# Fitting a minibinder to a strand and loop of a sugar epimerase

The starting design was a 64-residue minibinder that laid its β-sheet against dTDP-4-keto-6-deoxy-D-glucose epimerase from Actinomycetota. Every structure and outcome described here came from computer prediction, and none was measured at the bench.

Target sequence: MAELRSIGIDGAWIYQAQVHRDPRGHFVEWFKQDLIRRELGREFPIIQANISDSKRGVVRGIHFSISKEGQAKWITCASGSLYDVVIDLRPNSKTFKKWVGVEISAGSGTSILISEGLGHAFLSLEDDTTISYLLTSPYSPSEELAINPQDPEIGIIWPLDSLQFSKKDQEAPFLKDLIETLKKSPHSGLN

Starting binder: MIRIELAEVKEVREGGPVIRDGKEYPYVVQVSLKDGRVPLALFKEEEDEEEFVRKAEKVIEEQR

Computed backbone of the complex, before any changes:
Amino acid sequence: MAELRSIGIDGAWIYQAQVHRDPRGHFVEWFKQDLIRRELGREFPIIQANISDSKRGVVRGIHFSISKEGQAKWITCASGSLYDVVIDLRPNSKTFKKWVGVEISAGSGTSILISEGLGHAFLSLEDDTTISYLLTSPYSPSEELAINPQDPEIGIIWPLDSLQFSKKDQEAPFLKDLIETLKKSPHSGLN
Amino acid sequence: MIRIELAEVKEVREGGPVIRDGKEYPYVVQVSLKDGRVPLALFKEEEDEEEFVRKAEKVIEEQR
């Protein structure tokens, strides 16, 4: 039985790790290269690992890479709880513009794999929420683009009313203004 | 799941899907409450989501 479960967008999966608990705390093997090689036939070359801490109501995203090699992400919640959103930004995909929300609490053992070409955003559901994620390519500012997290065509439903954005994300263009950029991306959903 | 009192609902907006703690909920209602909270009501079945929305919309209309 596959340990990576599809979430309805091609290239996005959930991994539910076993959580080992005892009176001292808990232990989770939240990333396993062997799992990805076995189930997907690919490597996840970890090039960079990030953590960020966010107050309740902070939204980061929607972010995506237009680099030739793309950027895959393996994501979990290390503290607090978050609402992670995967968005299909590949114009030739049958699920173009579709999004899926994934709530992840610290200690749940849940991780998400987001493949190249997909968009990512998240909302911190409580203060002191820590997201931890592994990347297959380094941060490249000229190749990381943003779409407005409140884009009406994508229509992400956020479970908090009082949201806080960076200036970059708050001023990011809407999807309709990025269609040609997405069509020219190496990750447009072509063969 | 937050218990939602229909009398406290100001607005509903349908969406989804959402996965919570590894469980998939295809039918989701964003519920804006009078006190400012915006919880999600999560449903596995369309019929339950539709019934919730119908009930909420009736209460909202009755309070106008």

The binder sat across two neighboring patches. At the first, its second strand ran alongside a target strand, with binder P17 and I19 making backbone hydrogen bonds to target G101 and E103. The I19 side chain nestled among target I7, I14, V100 and V102, while binder V18 leaned on target Y83 and binder R20 formed a salt bridge with target E103.

The second patch centered on the target loop from I157 to D161. Binder R13 and Q30 lay against I157, binder V38 covered P159, L160 and D161, and binder L40 reached both P159 and target Y83. Each variant was built from the best design so far, called the template, and compared with it.

## The borders of the two patches

The V38H variant was predicted to bind more weakly than the template. Binder V38 had rested against target P159, L160 and D161, and with histidine there the binder could no longer be placed reliably. A larger, more polar ring may be a poor match for the proline and leucine surface that valine covered. The starting design remained the template.

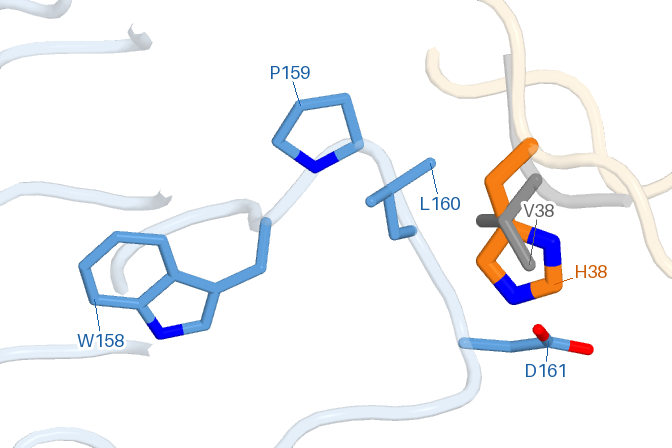
V38H beside target W158, P159, L160 and D161, with the old side chain in gray, the new one in orange and target residues in blue. Dashes in these pictures mark polar contacts in a single prediction; only those that persist from model to model count as bonds in the text.

The binder with E24R was expected to bind more avidly than the template. The glutamate, on the binder's third strand, had made no lasting contact, whereas the arginine donated a hydrogen bond to the backbone of target I7. A backbone hydrogen bond from binder G22 to target R5 disappeared. Arginine has both the reach and the donor groups to engage a backbone carbonyl, which probably made the exchange worthwhile. E24R was carried forward.

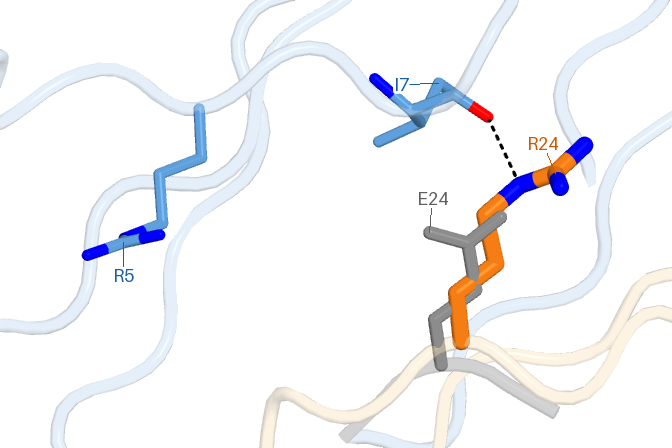
E24R with target R5 and I7.

R13Q, on the binder's first strand, was predicted to reduce affinity. Glutamine lay against target I157 as arginine had, so the local contact did not explain the result. The losses came elsewhere: binder V18 parted from target G101, V38 from target P159, and L40 from target Y83. This template may have shifted slightly in its seat, and the substitution was dropped.

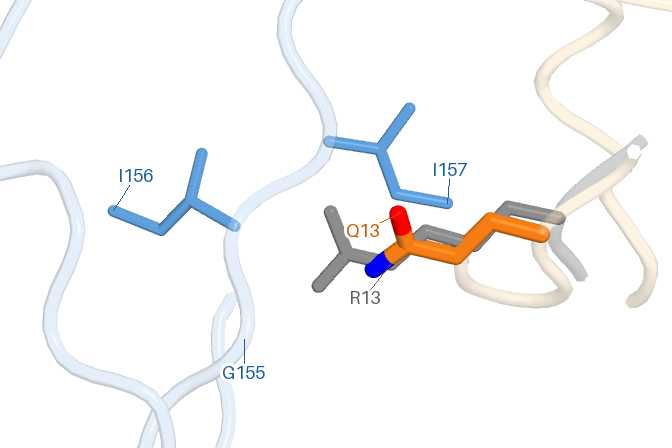
R13Q near target G155, I156 and I157.

## The binder's second strand and its neighbors

A variant combining P17M, V18A and R20K was expected to show far weaker binding than the template, and it had no dependable docked arrangement. Binder P17 had touched target V100 and hydrogen-bonded to G101, V18 had lain against target Y83 and G101, and R20 had paired with target E103.

Methionine gives up proline's rigidity, alanine covers less surface than valine, and lysine keeps the charge but lacks arginine's forked set of hydrogen-bond donors. Any of these could have mattered, and the variant could not separate them. None was kept.

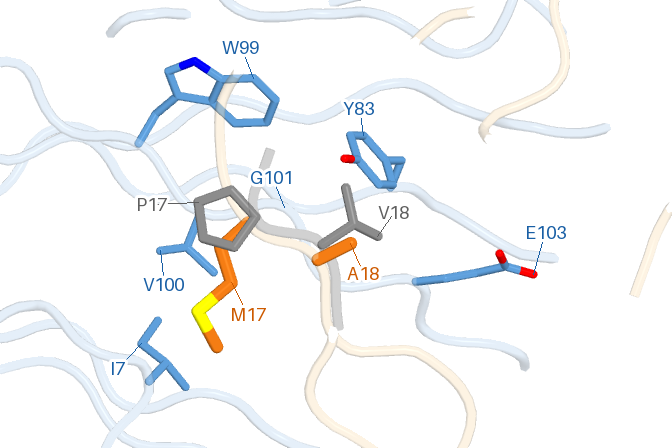
P17M and V18A among target Y83, W99, V100, G101 and E103.

With V18N alone, the binder was predicted to hold the target less avidly than the template. Asparagine retained valine's contacts with target Y83 and G101 and even added a hydrogen bond to Y83. Binder L40 also reached target I157, but binder P17 lost target V100 and V38 lost target P159.

A new hydrogen bond is not automatically a gain, because a polar group must shed water to make it. Asparagine is also less suited to a β-strand than valine is, and either cost could have outweighed the bond. Valine stayed.

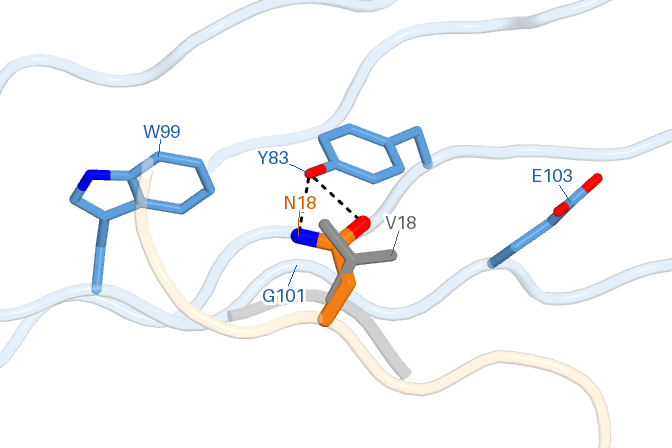
V18N with target Y83, W99, G101 and E103.

G16A, R20V and R24Q together were predicted to reduce affinity sharply, and no convincing complex emerged. Binder G16, in a loop, had only grazed target W99, but R20 had supplied the salt bridge to target E103 and R24 the hydrogen bond to the target I7 backbone. Valine cannot form a salt bridge, glutamine has less reach than arginine, and alanine restricts the backbone more than glycine. The blame could not be apportioned, and the template was unchanged.

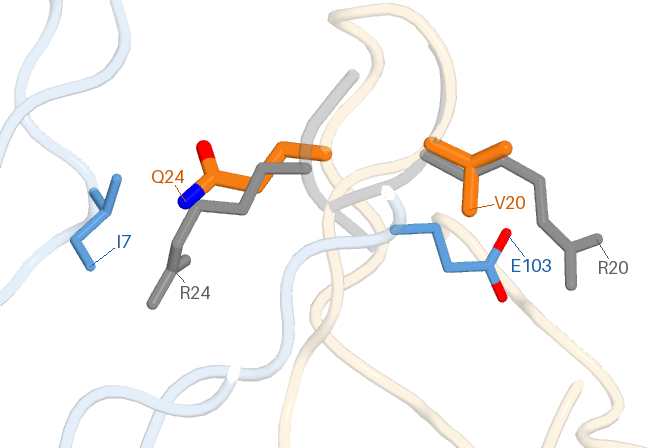
R24Q and R20V near target I7 and E103, with the variant laid onto the earlier design's pose.

The V18K variant was expected to bind far more weakly than the template. Valine's snug contact with target Y83 and G101 gave way to a model with no trustworthy binding position. Although target E103 was nearby, there was no sign that the added positive charge helped. Together with V18N, this suggested that the spot suits a compact, nonpolar side chain, and V18K was discarded.

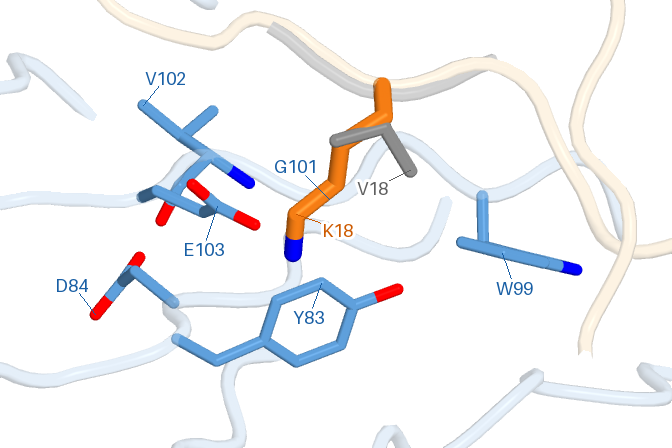
V18K laid onto the earlier design's pose, near target Y83, D84, W99, G101 and E103.

The binder carrying E14S, I19T and R24Q was predicted to bind much less avidly than the template, and its placement was uncertain. Binder E14 had merely brushed target I157, while I19 had filled the hydrophobic patch of target I7, I14, V100 and V102. Threonine keeps isoleucine's branching but is smaller and brings a hydroxyl to a greasy surface. That was a plausible cause, though the variant also removed the arginine that bonded to the target I7 backbone. All of these substitutions were left behind.

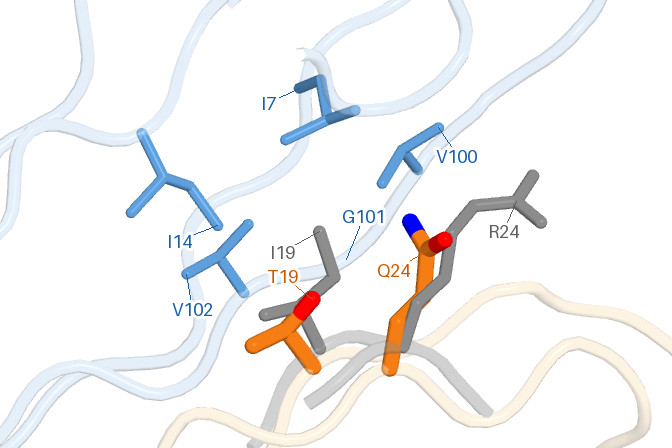
I19T and R24Q with target I7, I14, V100, G101 and V102.

## Side chains facing the target's loop and strands

L40F, on the binder's fifth strand, was predicted to enhance affinity. Leucine had touched target Y83 and P159, and phenylalanine kept both while extending to I157 and W158. Binder V28 also came into contact with target I157, although V18 lost its contact with target G101.

Flat aromatic rings sit well against proline and other aromatics, and the larger side chain probably filled space that leucine had left open. L40F joined E24R in the template.

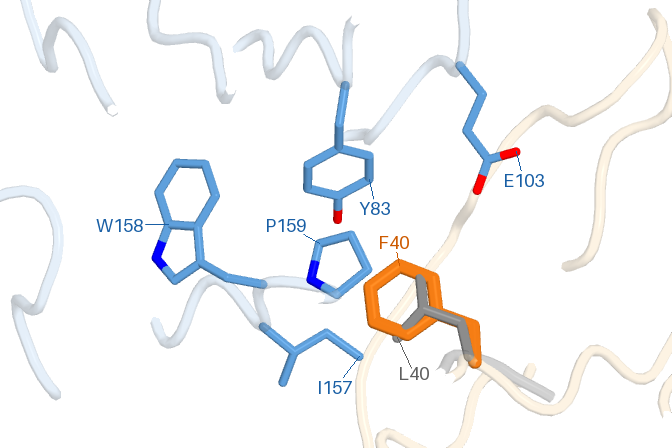
L40F among target Y83, E103, I157, W158 and P159.

A variant with K10R, E14K and Q30R was expected to show stronger binding than this new template. Binder K10 had had no consistent partner, but R10 formed a salt bridge with target D161. On the binder's fourth strand, R30 kept glutamine's contact with target I157 and its hydrogen bond to the W158 backbone, then added a bond to the L160 backbone and its own salt bridge to D161. Binder K14 only skimmed target I157, as the glutamate had, and binder V18 picked up a contact with target E103.

A loop offering backbone carbonyls beside an aspartate is a natural partner for arginine. The new contacts pointed toward the arginines, but the substitutions were never tried separately and E14K may have helped through overall charge. All three were carried forward.

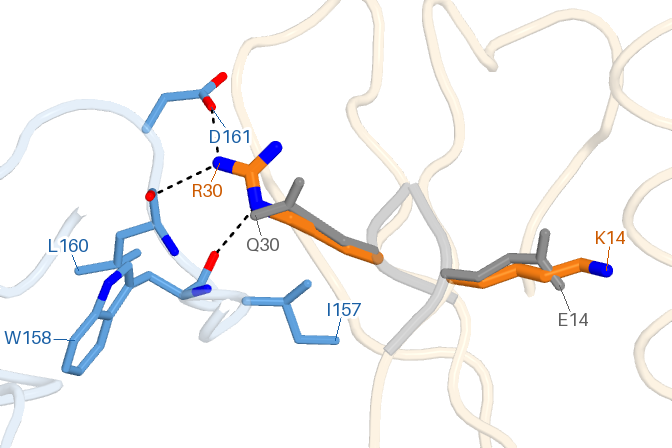
Q30R and E14K with target I157, W158, L160 and D161.

The binder with I19Y was predicted to bind less avidly than the template. Tyrosine touched the same target residues, I7, I14, V100 and V102, and the backbone bonds to G101 and E103 survived. Elsewhere, binder R24 lost its bond to target I7, R10 lost its salt bridge to target D161, and V18 traded target E103 for G101. The bulkier ring may have nudged the binder enough to break these outlying contacts. Isoleucine was retained.

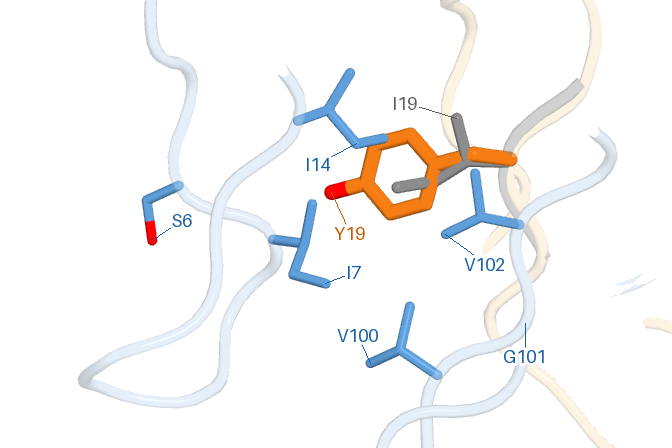
I19Y against target I7, I14, V100, G101 and V102.

## The rim and the outer surface

R13Q, P39E and Q63N together were predicted to preserve affinity. Binder residue 13 rested against target I157 as either arginine or glutamine. Position 39, in a binder loop, and position 63, in its helix, had no persistent target contact before or after. With no advantage apparent, the template stayed as it was.

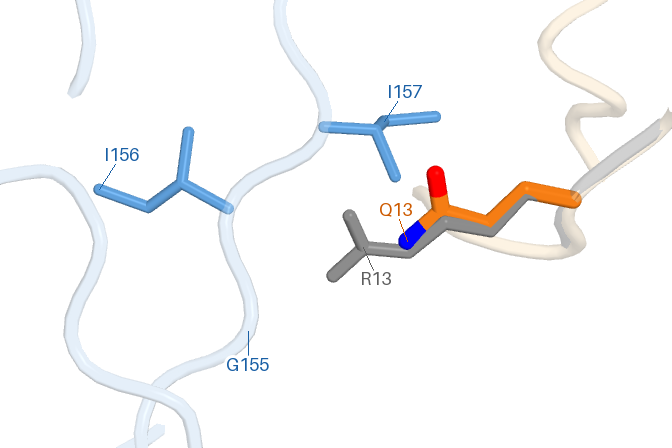
R13Q beside target G155, I156 and I157.

R13Q alone, now on the template containing F40 and the added basic residues, was expected to give binding on par with that template. Glutamine again kept the contact with target I157, and only binder V18's contact with target E103 was lost. The same substitution had been unfavorable earlier, so the more extensive grip on the target loop may have made position 13 less important. It was not adopted.

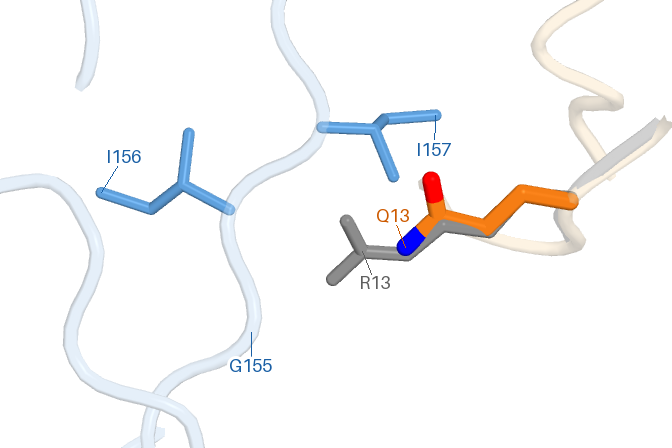
R13Q on its own, with target G155, I156 and I157.

The binder with R13Q, S32V and P39E was predicted to bind about as avidly as the template. Binder Q13 still met target I157, V32 gave up serine's faint contact with target D161, and E39 remained uninvolved. Binder R10 lost its salt bridge to target D161 and V18 lost target E103, which suggested that neither interaction was essential here. The template did not change.

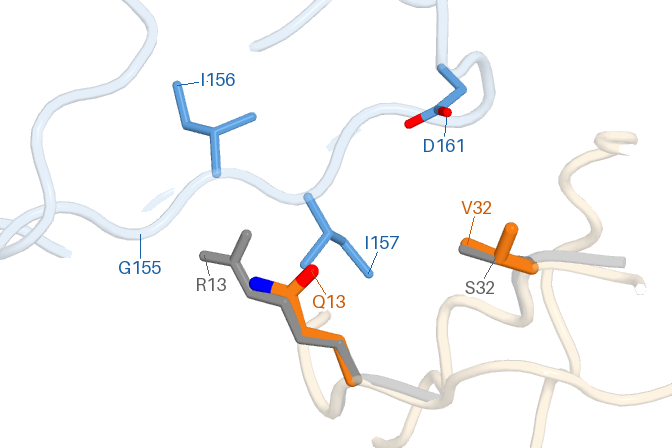
R13Q and S32V near target G155, I156, I157 and D161.

V59A was predicted to leave affinity about the same. This position in the binder's helix did not engage the target as either valine or alanine, so trimming it removed nothing from the interface. The valine was kept.

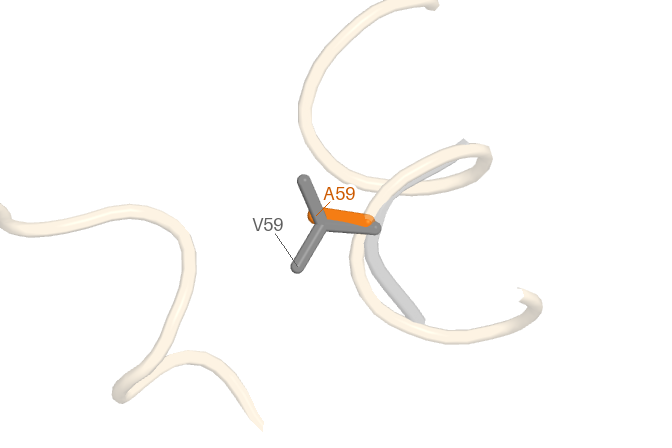
V59A, with no target residue close enough to be drawn.

The I2S variant was also expected to bind on par with the template. Near the binder's N-terminus, neither isoleucine nor serine made a stable contact with the target, which probably explained why so large a change in polarity mattered so little. It was not carried forward.

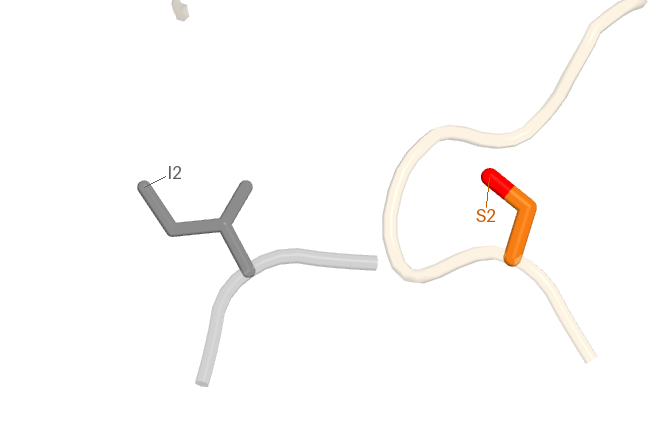
I2S, with the old binder laid onto the new pose and no target residue near enough to be drawn.

## The whole interface

The best design overall carried K10R, E14K, E24R, Q30R and L40F. Its interface was modelled with confidence, and it was predicted to bind far better than the starting design.

Final binder: MIRIELAEVREVRKGGPVIRDGKRYPYVVRVSLKDGRVPFALFKEEEDEEEFVRKAEKVIEEQR

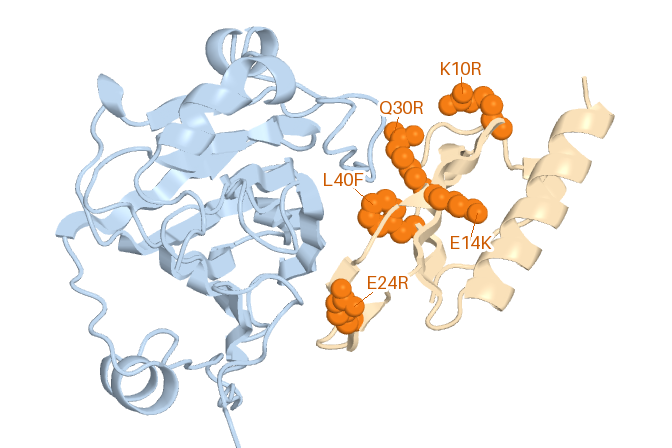
The whole final complex, with the target in pale blue, the binder in pale orange and side chains that differ from the start as orange spheres.

The predictions favored a binder that pairs its backbone with target G101 and E103 and supports that pairing with well-fitted nonpolar side chains. That meant valine at binder position 18 against target Y83, and isoleucine at 19 among target I7, I14, V100 and V102. Binder P17 and R20 belonged to this arrangement too, although neither was changed alone. At the target loop, the predictions favored an aromatic ring at binder position 40, spanning Y83 and I157 to P159, with valine at 38 beside it.

Around that core, the models favored arginines: at binder position 24 for the target I7 backbone and, as part of a group of substitutions, at 30 and 10 for the loop backbone and D161. They argued against polar or charged residues at binder position 18, tyrosine at 19 and histidine at 38. Arginine was the safer choice at 13, while the changes tried at binder positions 2, 32, 39, 59 and 63 made little predicted difference.